# Side-chain substitutions in a minibinder against Buchnera aphidicola flavodoxin

A loop tryptophan was the landmark of this site on flavodoxin from Buchnera aphidicola. Around it lay a proline, several lysines and a helix bearing aliphatic and polar side chains.

Target sequence: MNKIGIFYGSDTGNTEKSAYLICEKLKIKKNCVFDISQNSVKKIRNYDILFFGVSTWYYGELQTDWEEWLLLLKKISFKNKIIALFGCGDQEDYSEYFCDSLGILYNFFSKKKVNFVGKWPIKKYHFEASKALLHNSYFCGLPLDFDRQPELTKIRISLWVSQVLTEIQKLKILFQK

The starting design was a helical minibinder of 66 residues: SEEAEEIEKHILSLYSLRPPEEVDEFLKFVVKEFKKMIKEGATPKALLTLFEELMIIGLGIDPDDQ

Folding the sequences together gives this model.
């Protein structure tokens, strides 16, 4: 059974809001959405497909609850888990550190034999630098900027979720052999 | 064979790219989503932005690629 869980760390509420919008588009129950500050890392074990939401602080700093969780997650196996990353940032005020926390999570989980889904094009964002870049054409997850591109946020989530579900289905076909 | 396995895993990580036989289904999805966005009052600028993102993510086509 491929169970989907959403785990987020949020300070201003935008990443939390994004997590619930994603939950709605996935058509899963709200009891599969977890604030990591209020939940044990052991909850991750119950899910095969993991959506991780992370905000980036100031000059590229990882949100505090995620810092604590990553220490605990070092000891946990993620083999064959599917991970989709999403996160909030400000491409204008923190242009040199845009959604760096996505990149921090990506690099951590890259060492864990996971399957990533949900890369997103960089072309329509305007930033100076980001740790979340793959090959200069894509972010490793979905960046959301509620301040600079508010009109795009809900629609990006909808389209991203649809693409992620397609990618998950293709993975399931490949691994059934 | 260890190198072949690593290459295969790398290729599988790129599975998001659509083969030609799946393009029709993707385009039907795009039309459906755009109809919803227009109905909900999306601006022309937002539609163009999202169209370019979808062409890149769904088909690997960058309209400005030379």
């Amino acid at each position: 059974m491929n169970k989907i869980g959403i785990f987020y760390g949020s300070d201003t509420g935008n990443t939390e809001k994004s997590a619930y919008l994603i939950c709605e588009k996935l058509k899963i129950k709200k009891n599969c959405v977890f604030d990591i500050s209020q939940n044990s890392v052991k909850k991750i074990r119950n899910y095969d497909i993991l959506f991780f939401g992370v905000s980036t602080w100031y000059y590229g700093e990882l949100q505090t609850d995620w810092e604590e969780w990553l220490l605990l997650l070092k000891k946990i196996s993620f083999k064959n888990k599917i991970i989709a990353l999403f996160g909030c940032g400000d491409q204008e005020d923190y242009s040199e550190y845009f959604c760096d926390s996505l990149g921090i999570l990506y690099n951590f989980f890259s060492k864990k034999k996971v399957n990533f889904v949900g890369k997103w094009p960089i072309k329509k964002y305007h930033f100076e630098a980001s740790k979340a870049l793959l090959h200069n054409s894509y972010f490793c997850g979905l960046p959301l900027d509620f301040d600079r591109q508010p009109e795009l946020t809900k629609i990006r989530i909808s389209l991203w979720v649809s693409q992620v579900l397609t990618e998950i289905q293709k993975l399931k076909i490949l691994f059934q052999k | 064979s260890e190198e072949a396995e690593e290459i295969e895993k790398h290729i599988l990580s790129l599975y998001s790219l659509r083969p030609p036989e799946e393009v029709d289904e993707f385009l039907k999805f795009v039309v459906k989503e755009f109809k919803k966005m227009i109905k909900e009052g999306a601006t022309p600028k937002a539609l163009l932005t999202l169209f370019e993102e979808l062409m890149i993510i769904g088909l690997g086509i960058d309209p400005d690629d030379q």

Every structure and every shift in binding described here came from computation, not from measurement.

## Variant 1: E52->W and E53->V

In binder helix 3, E52 formed a salt bridge with target K124, while E53 hydrogen-bonded to target W120 and paired with R156. Replacing both came out behind the starting design in the prediction. No reliable binding pose emerged, plausibly because neither replacement could preserve the salt bridges.

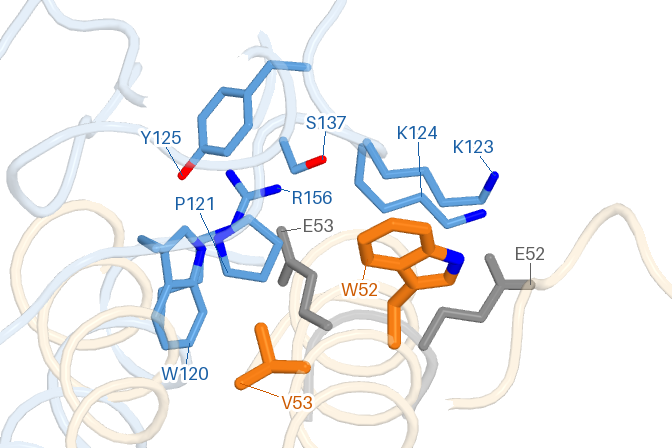
E52->W and E53->V laid onto the earlier pose, with old side chains gray, new ones orange and target residues, including W120, K124 and R156, blue. Only one of the repeated predictions is pictured each time, with dashes for its possible hydrogen bonds; the discussion ignores those that don't recur across predictions.

## Variant 2: Y15->M and F29->T

Binder Y15, in helix 1, only grazed target K170, whereas F29, in helix 2, rested against target L159 and S162. Predicted binding was reduced, and the binder could not be placed with confidence. Threonine may have been too small to cover the surface beneath the phenyl ring, although the two substitutions were not separated.

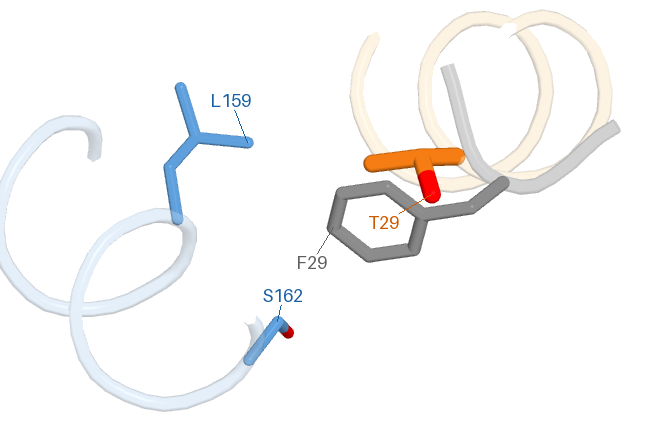
F29->T beside target L159 and S162.

## Variant 3: Y15->L and E53->L

Leucines replaced binder Y15, at the fringe near target K170, and E53, the partner of target W120, K124 and R156. This variant was a poorer predicted binder than the start. Its pose was uncertain, but as with valine, an inability to hydrogen-bond from position 53 was a likely cause.

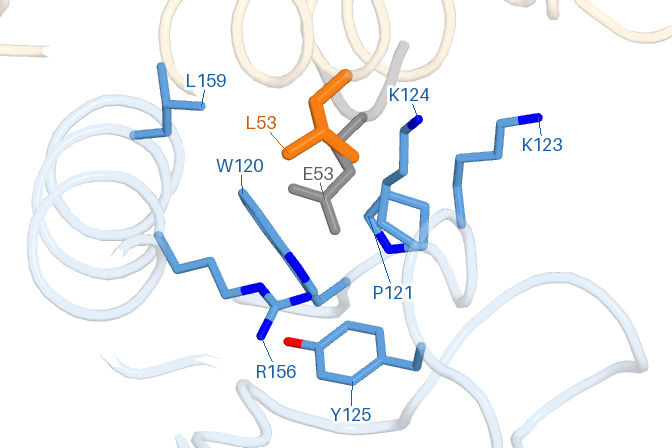
E53->L among target W120, K124 and R156.

## Variant 4: M37->L and E53->Q

Binder M37, in helix 2, lay against target I155, and E53 made its polar contacts with target W120 and R156. Predicted affinity rose sharply, and this became the best design so far.

L37 reached both I155 and L159 of the target. Q53 hydrogen-bonded to target R156 and the backbone of K123 while nestling against W120, P121 and K124, and binder L50 gained contact with target W120. An amide can donate as well as accept hydrogen bonds, which probably suited this loop better than a carboxylate. L37 may also have contributed.

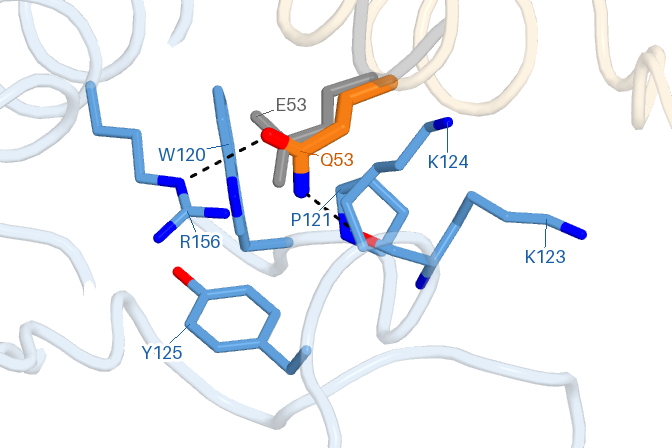
E53->Q with target W120, P121, K123, K124 and R156.

## Variant 5: H10->Q and Q53->E

Binder H10, in helix 1, had no lasting target contact, while Q53 linked the target's K123 backbone and R156. Against variant 4, the pair was predicted to be harmful.

Q10 stayed out of the interface. E53 recovered its original interactions with target W120 and R156, but the backbone hydrogen bond disappeared, as did the contact between binder L50 and target W120. Since position 10 touched nothing, this suggested that glutamine fitted position 53 better, even at the price of a salt bridge.

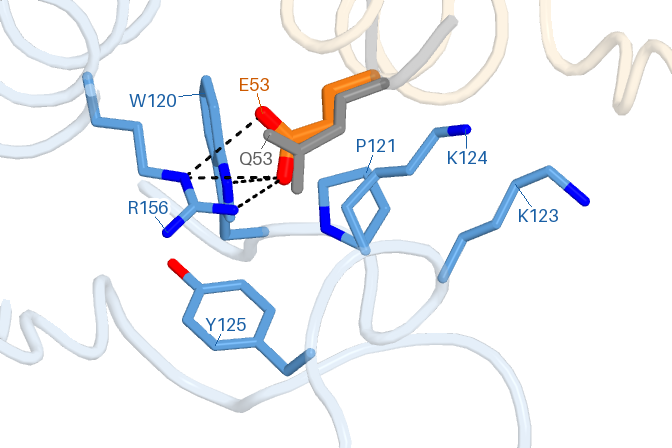
Q53->E near target W120, K123 and R156.

## Variant 6: S16->E and K36->E

Binder S16, in helix 1, made no persistent contact, and K36, in helix 2, held its positive charge near target K25. The variant came out ahead in the prediction, and both substitutions were carried forward. Neither glutamate found a steady partner. Relief of repulsion between the lysines was a reasonable explanation, though a longer-range effect of E16 remained possible.

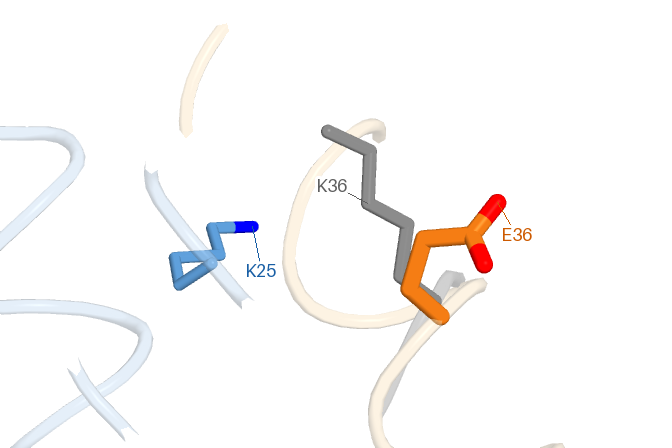
K36->E and target K25.

## Variant 7: E33->W and E40->Y

In binder helix 2, E33 formed a salt bridge with target K25, hydrogen-bonded to S162 and leaned on L159. Binder E40 merely brushed target K154. Predicted affinity fell steeply relative to variant 6, and no dependable pose was found. Tryptophan probably sacrificed the polar contacts of E33 and crowded the target helix, though Y40 may have shared the blame.

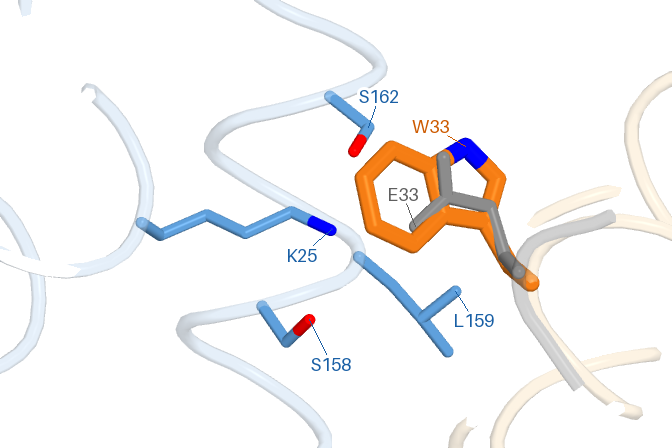
E33->W laid onto the earlier pose, with target K25, L159 and S162.

## Variant 8: L54->E and I57->R

In binder helix 3, L54 touched target L159, and I57 covered target W120, P121 and Q163. The result was a far poorer predicted binder, without a trustworthy pose. Burying charged groups against a largely nonpolar surface costs them their hydration, which likely explained the loss.

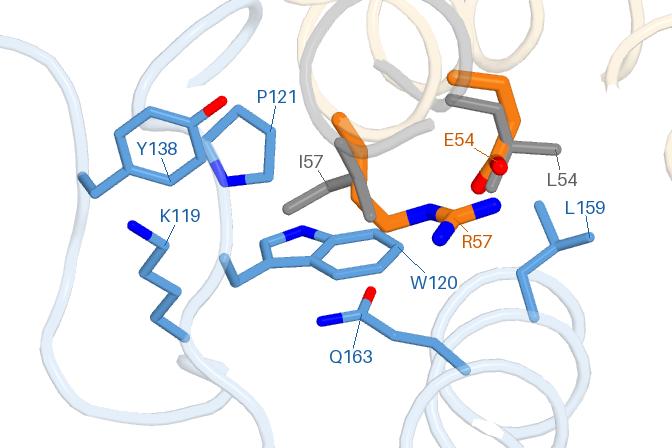
L54->E and I57->R with target W120, P121, L159 and Q163.

## Variant 9: E33->D and A46->S

Binder E33 engaged target K25, L159 and S162, while A46, in helix 3, lightly touched target E151, L152 and I155. Predicted binding was greatly reduced.

D33 kept the S162 hydrogen bond and the L159 contact but lost the salt bridge with target K25. S46 remained marginal, and binder A42 lost contact with target I155. Aspartate, one methylene shorter than glutamate, apparently could not reach all three partners, although a polar serine near aliphatic residues may also have hurt.

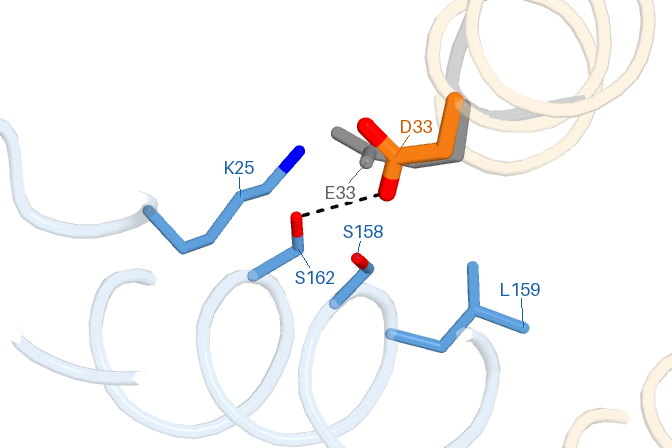
E33->D beside target K25, L159 and S162.

## Variant 10: K32->P and G58->N

Neither binder K32, in helix 2, nor G58, in helix 3, contacted the target consistently. Predicted binding was improved, and this variant replaced variant 6 as the best design so far.

N58 hydrogen-bonded to target Q163. Binder L47 gained contact with target I155 and binder L54 with target W120, while binder A42 and E52 lost some packing. The new hydrogen bond was a plausible source of the gain, but was not tested alone. P32 made no contact and proline usually strains a helix, so its role was unexplained.

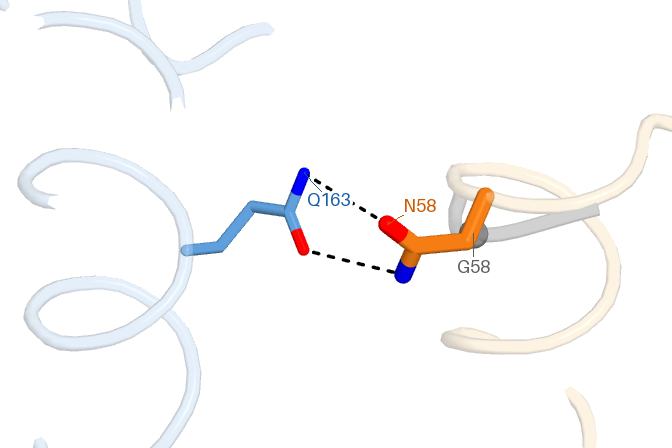
G58->N and target Q163.

## Variant 11: A46->R and Q53->I

Binder A46 now sat against target I155, and Q53 held its hydrogen bonds to target K123 and R156. This variant came out far behind variant 10 in the prediction, with no well-defined complex. Isoleucine could not supply those bonds, and arginine may have been too bulky for the space alanine occupied.

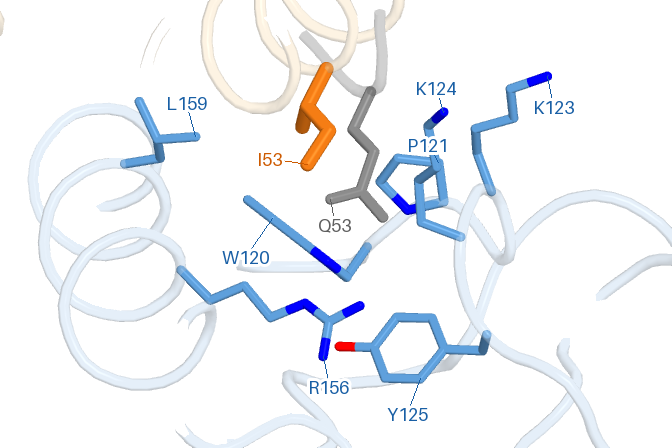
Q53->I among target W120, K123 and R156.

## Variant 12: T49->I and Q53->L

Binder T49, in helix 3, contacted target K124 and L152, one turn from Q53 and its target partners K123 and R156. The substitutions were predicted to be very harmful, and the pose was unresolved. The effect of I49 was unknown, but every variant with an aliphatic residue at position 53 had lost its pose, pointing to a need for hydrogen bonding there.

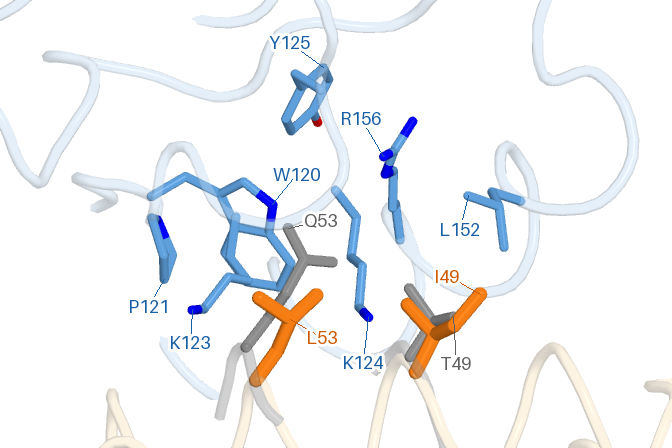
T49->I and Q53->L with target W120, K124, L152 and R156.

## Variant 13: E36->L and L50->N

Binder E36 had no regular partner, whereas L50, in helix 3, was tucked among target W120, I155, R156 and L159. Predicted affinity fell a long way.

L36 made no steady contact. N50 retained only target I155 and L159, and binder Q53 lost its hydrogen bond to target R156 and its contact with K124. Leucine at position 50 thus seemed both to fill a hydrophobic hollow and to support its neighbor.

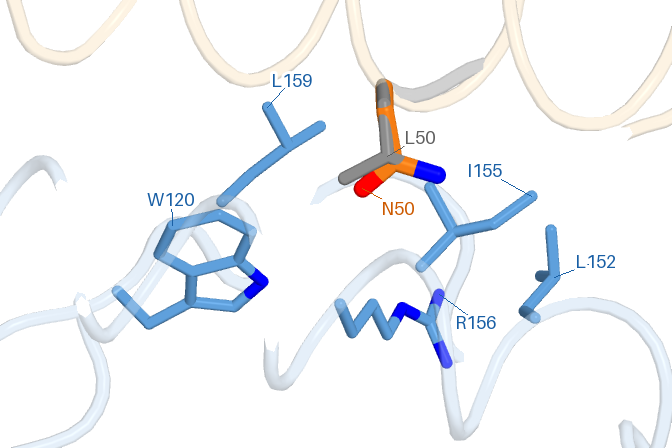
L50->N with target W120, I155, R156 and L159.

## Variant 14: E40->D and L50->G

Binder E40 skimmed target K154, and L50 occupied the hollow between target W120 and the I155 to L159 stretch. Predicted binding was reduced.

D40 had no stable contact, G50 scarcely reached target L159, and Q53 lost the same interactions as in variant 13. This again implicated the missing leucine. The contacts did not explain why the penalty was smaller than with asparagine.

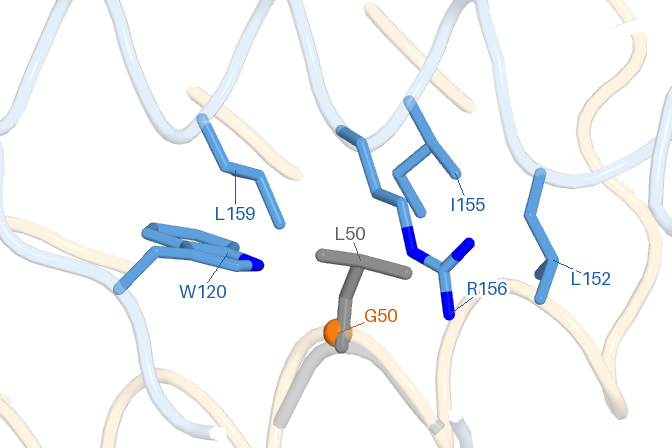
L50->G beside target W120, I155, R156 and L159.

## Variant 15: L37->Q and N58->H

Binder L37 lay across target I155 and L159, and N58 hydrogen-bonded to target Q163. Predicted binding was essentially unchanged, so neither substitution was kept.

Q37 preserved both contacts and added a hydrogen bond to target S158, while H58 still bonded to Q163. Binder E40 gained a salt bridge with target K154, but binder L47 lost target I155. The replacements appeared to do much the same jobs, with gains and losses perhaps cancelling.

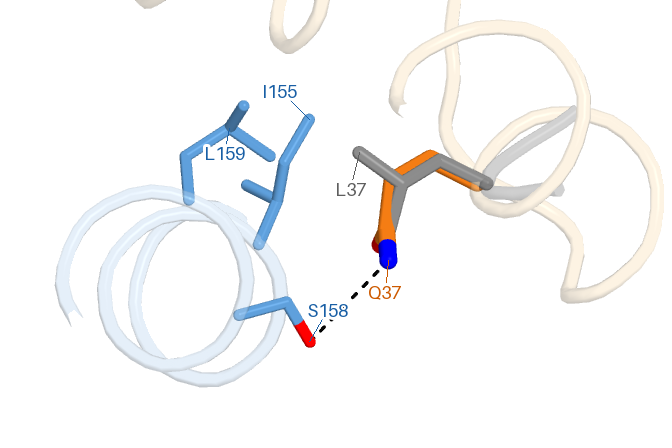
L37->Q with target I155, S158 and L159.

## The final design

The best design overall was variant 10, a far better predicted binder than the start, with a confidently modelled interface. It carried S16->E, K32->P, K36->E, M37->L, E53->Q and G58->N.

Final sequence: SEEAEEIEKHILSLYELRPPEEVDEFLKFVVPEFKELIKEGATPKALLTLFEQLMIINLGIDPDDQ

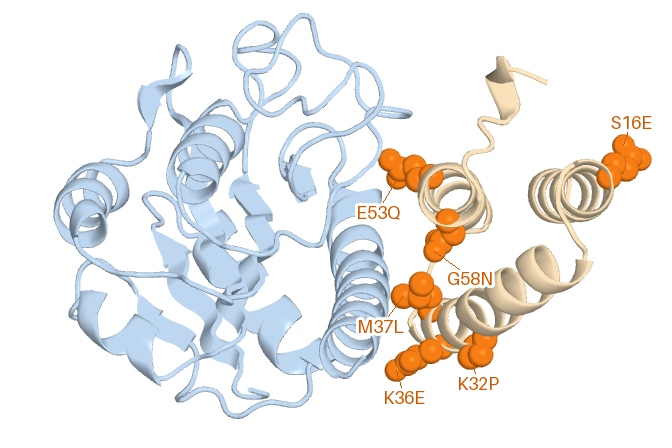
The final complex, with the target pale blue, the binder pale orange and side chains that differ from the start as orange spheres.

## What this target wanted from a binder

The predictions favored a hydrophobic face built from binder L50, L54 and I57 over target W120, P121, I155 and L159, with F29 alongside. Within that face they favored glutamine at position 53, hydrogen-bonded to the target's K123 backbone and R156.

At the rim, they favored glutamate at position 33, long enough to reach target K25 and S162, and a hydrogen-bonding residue at 58 for target Q163. Leucine at 37 with asparagine at 58 served about as well as glutamine with histidine. Binder E52, D62 and D64 paired with the target's loop lysines, though their individual worth was untested.

The predictions disfavored variants with aliphatic residues at 53, asparagine or glycine at 50, charges at 54 and 57, a shorter or bulkier residue at 33, replacements for alanine at 46, or a lysine near target K25. Because substitutions came in pairs, these preferences were inferences, firmest at positions 53, 50 and 33, where several variants agreed.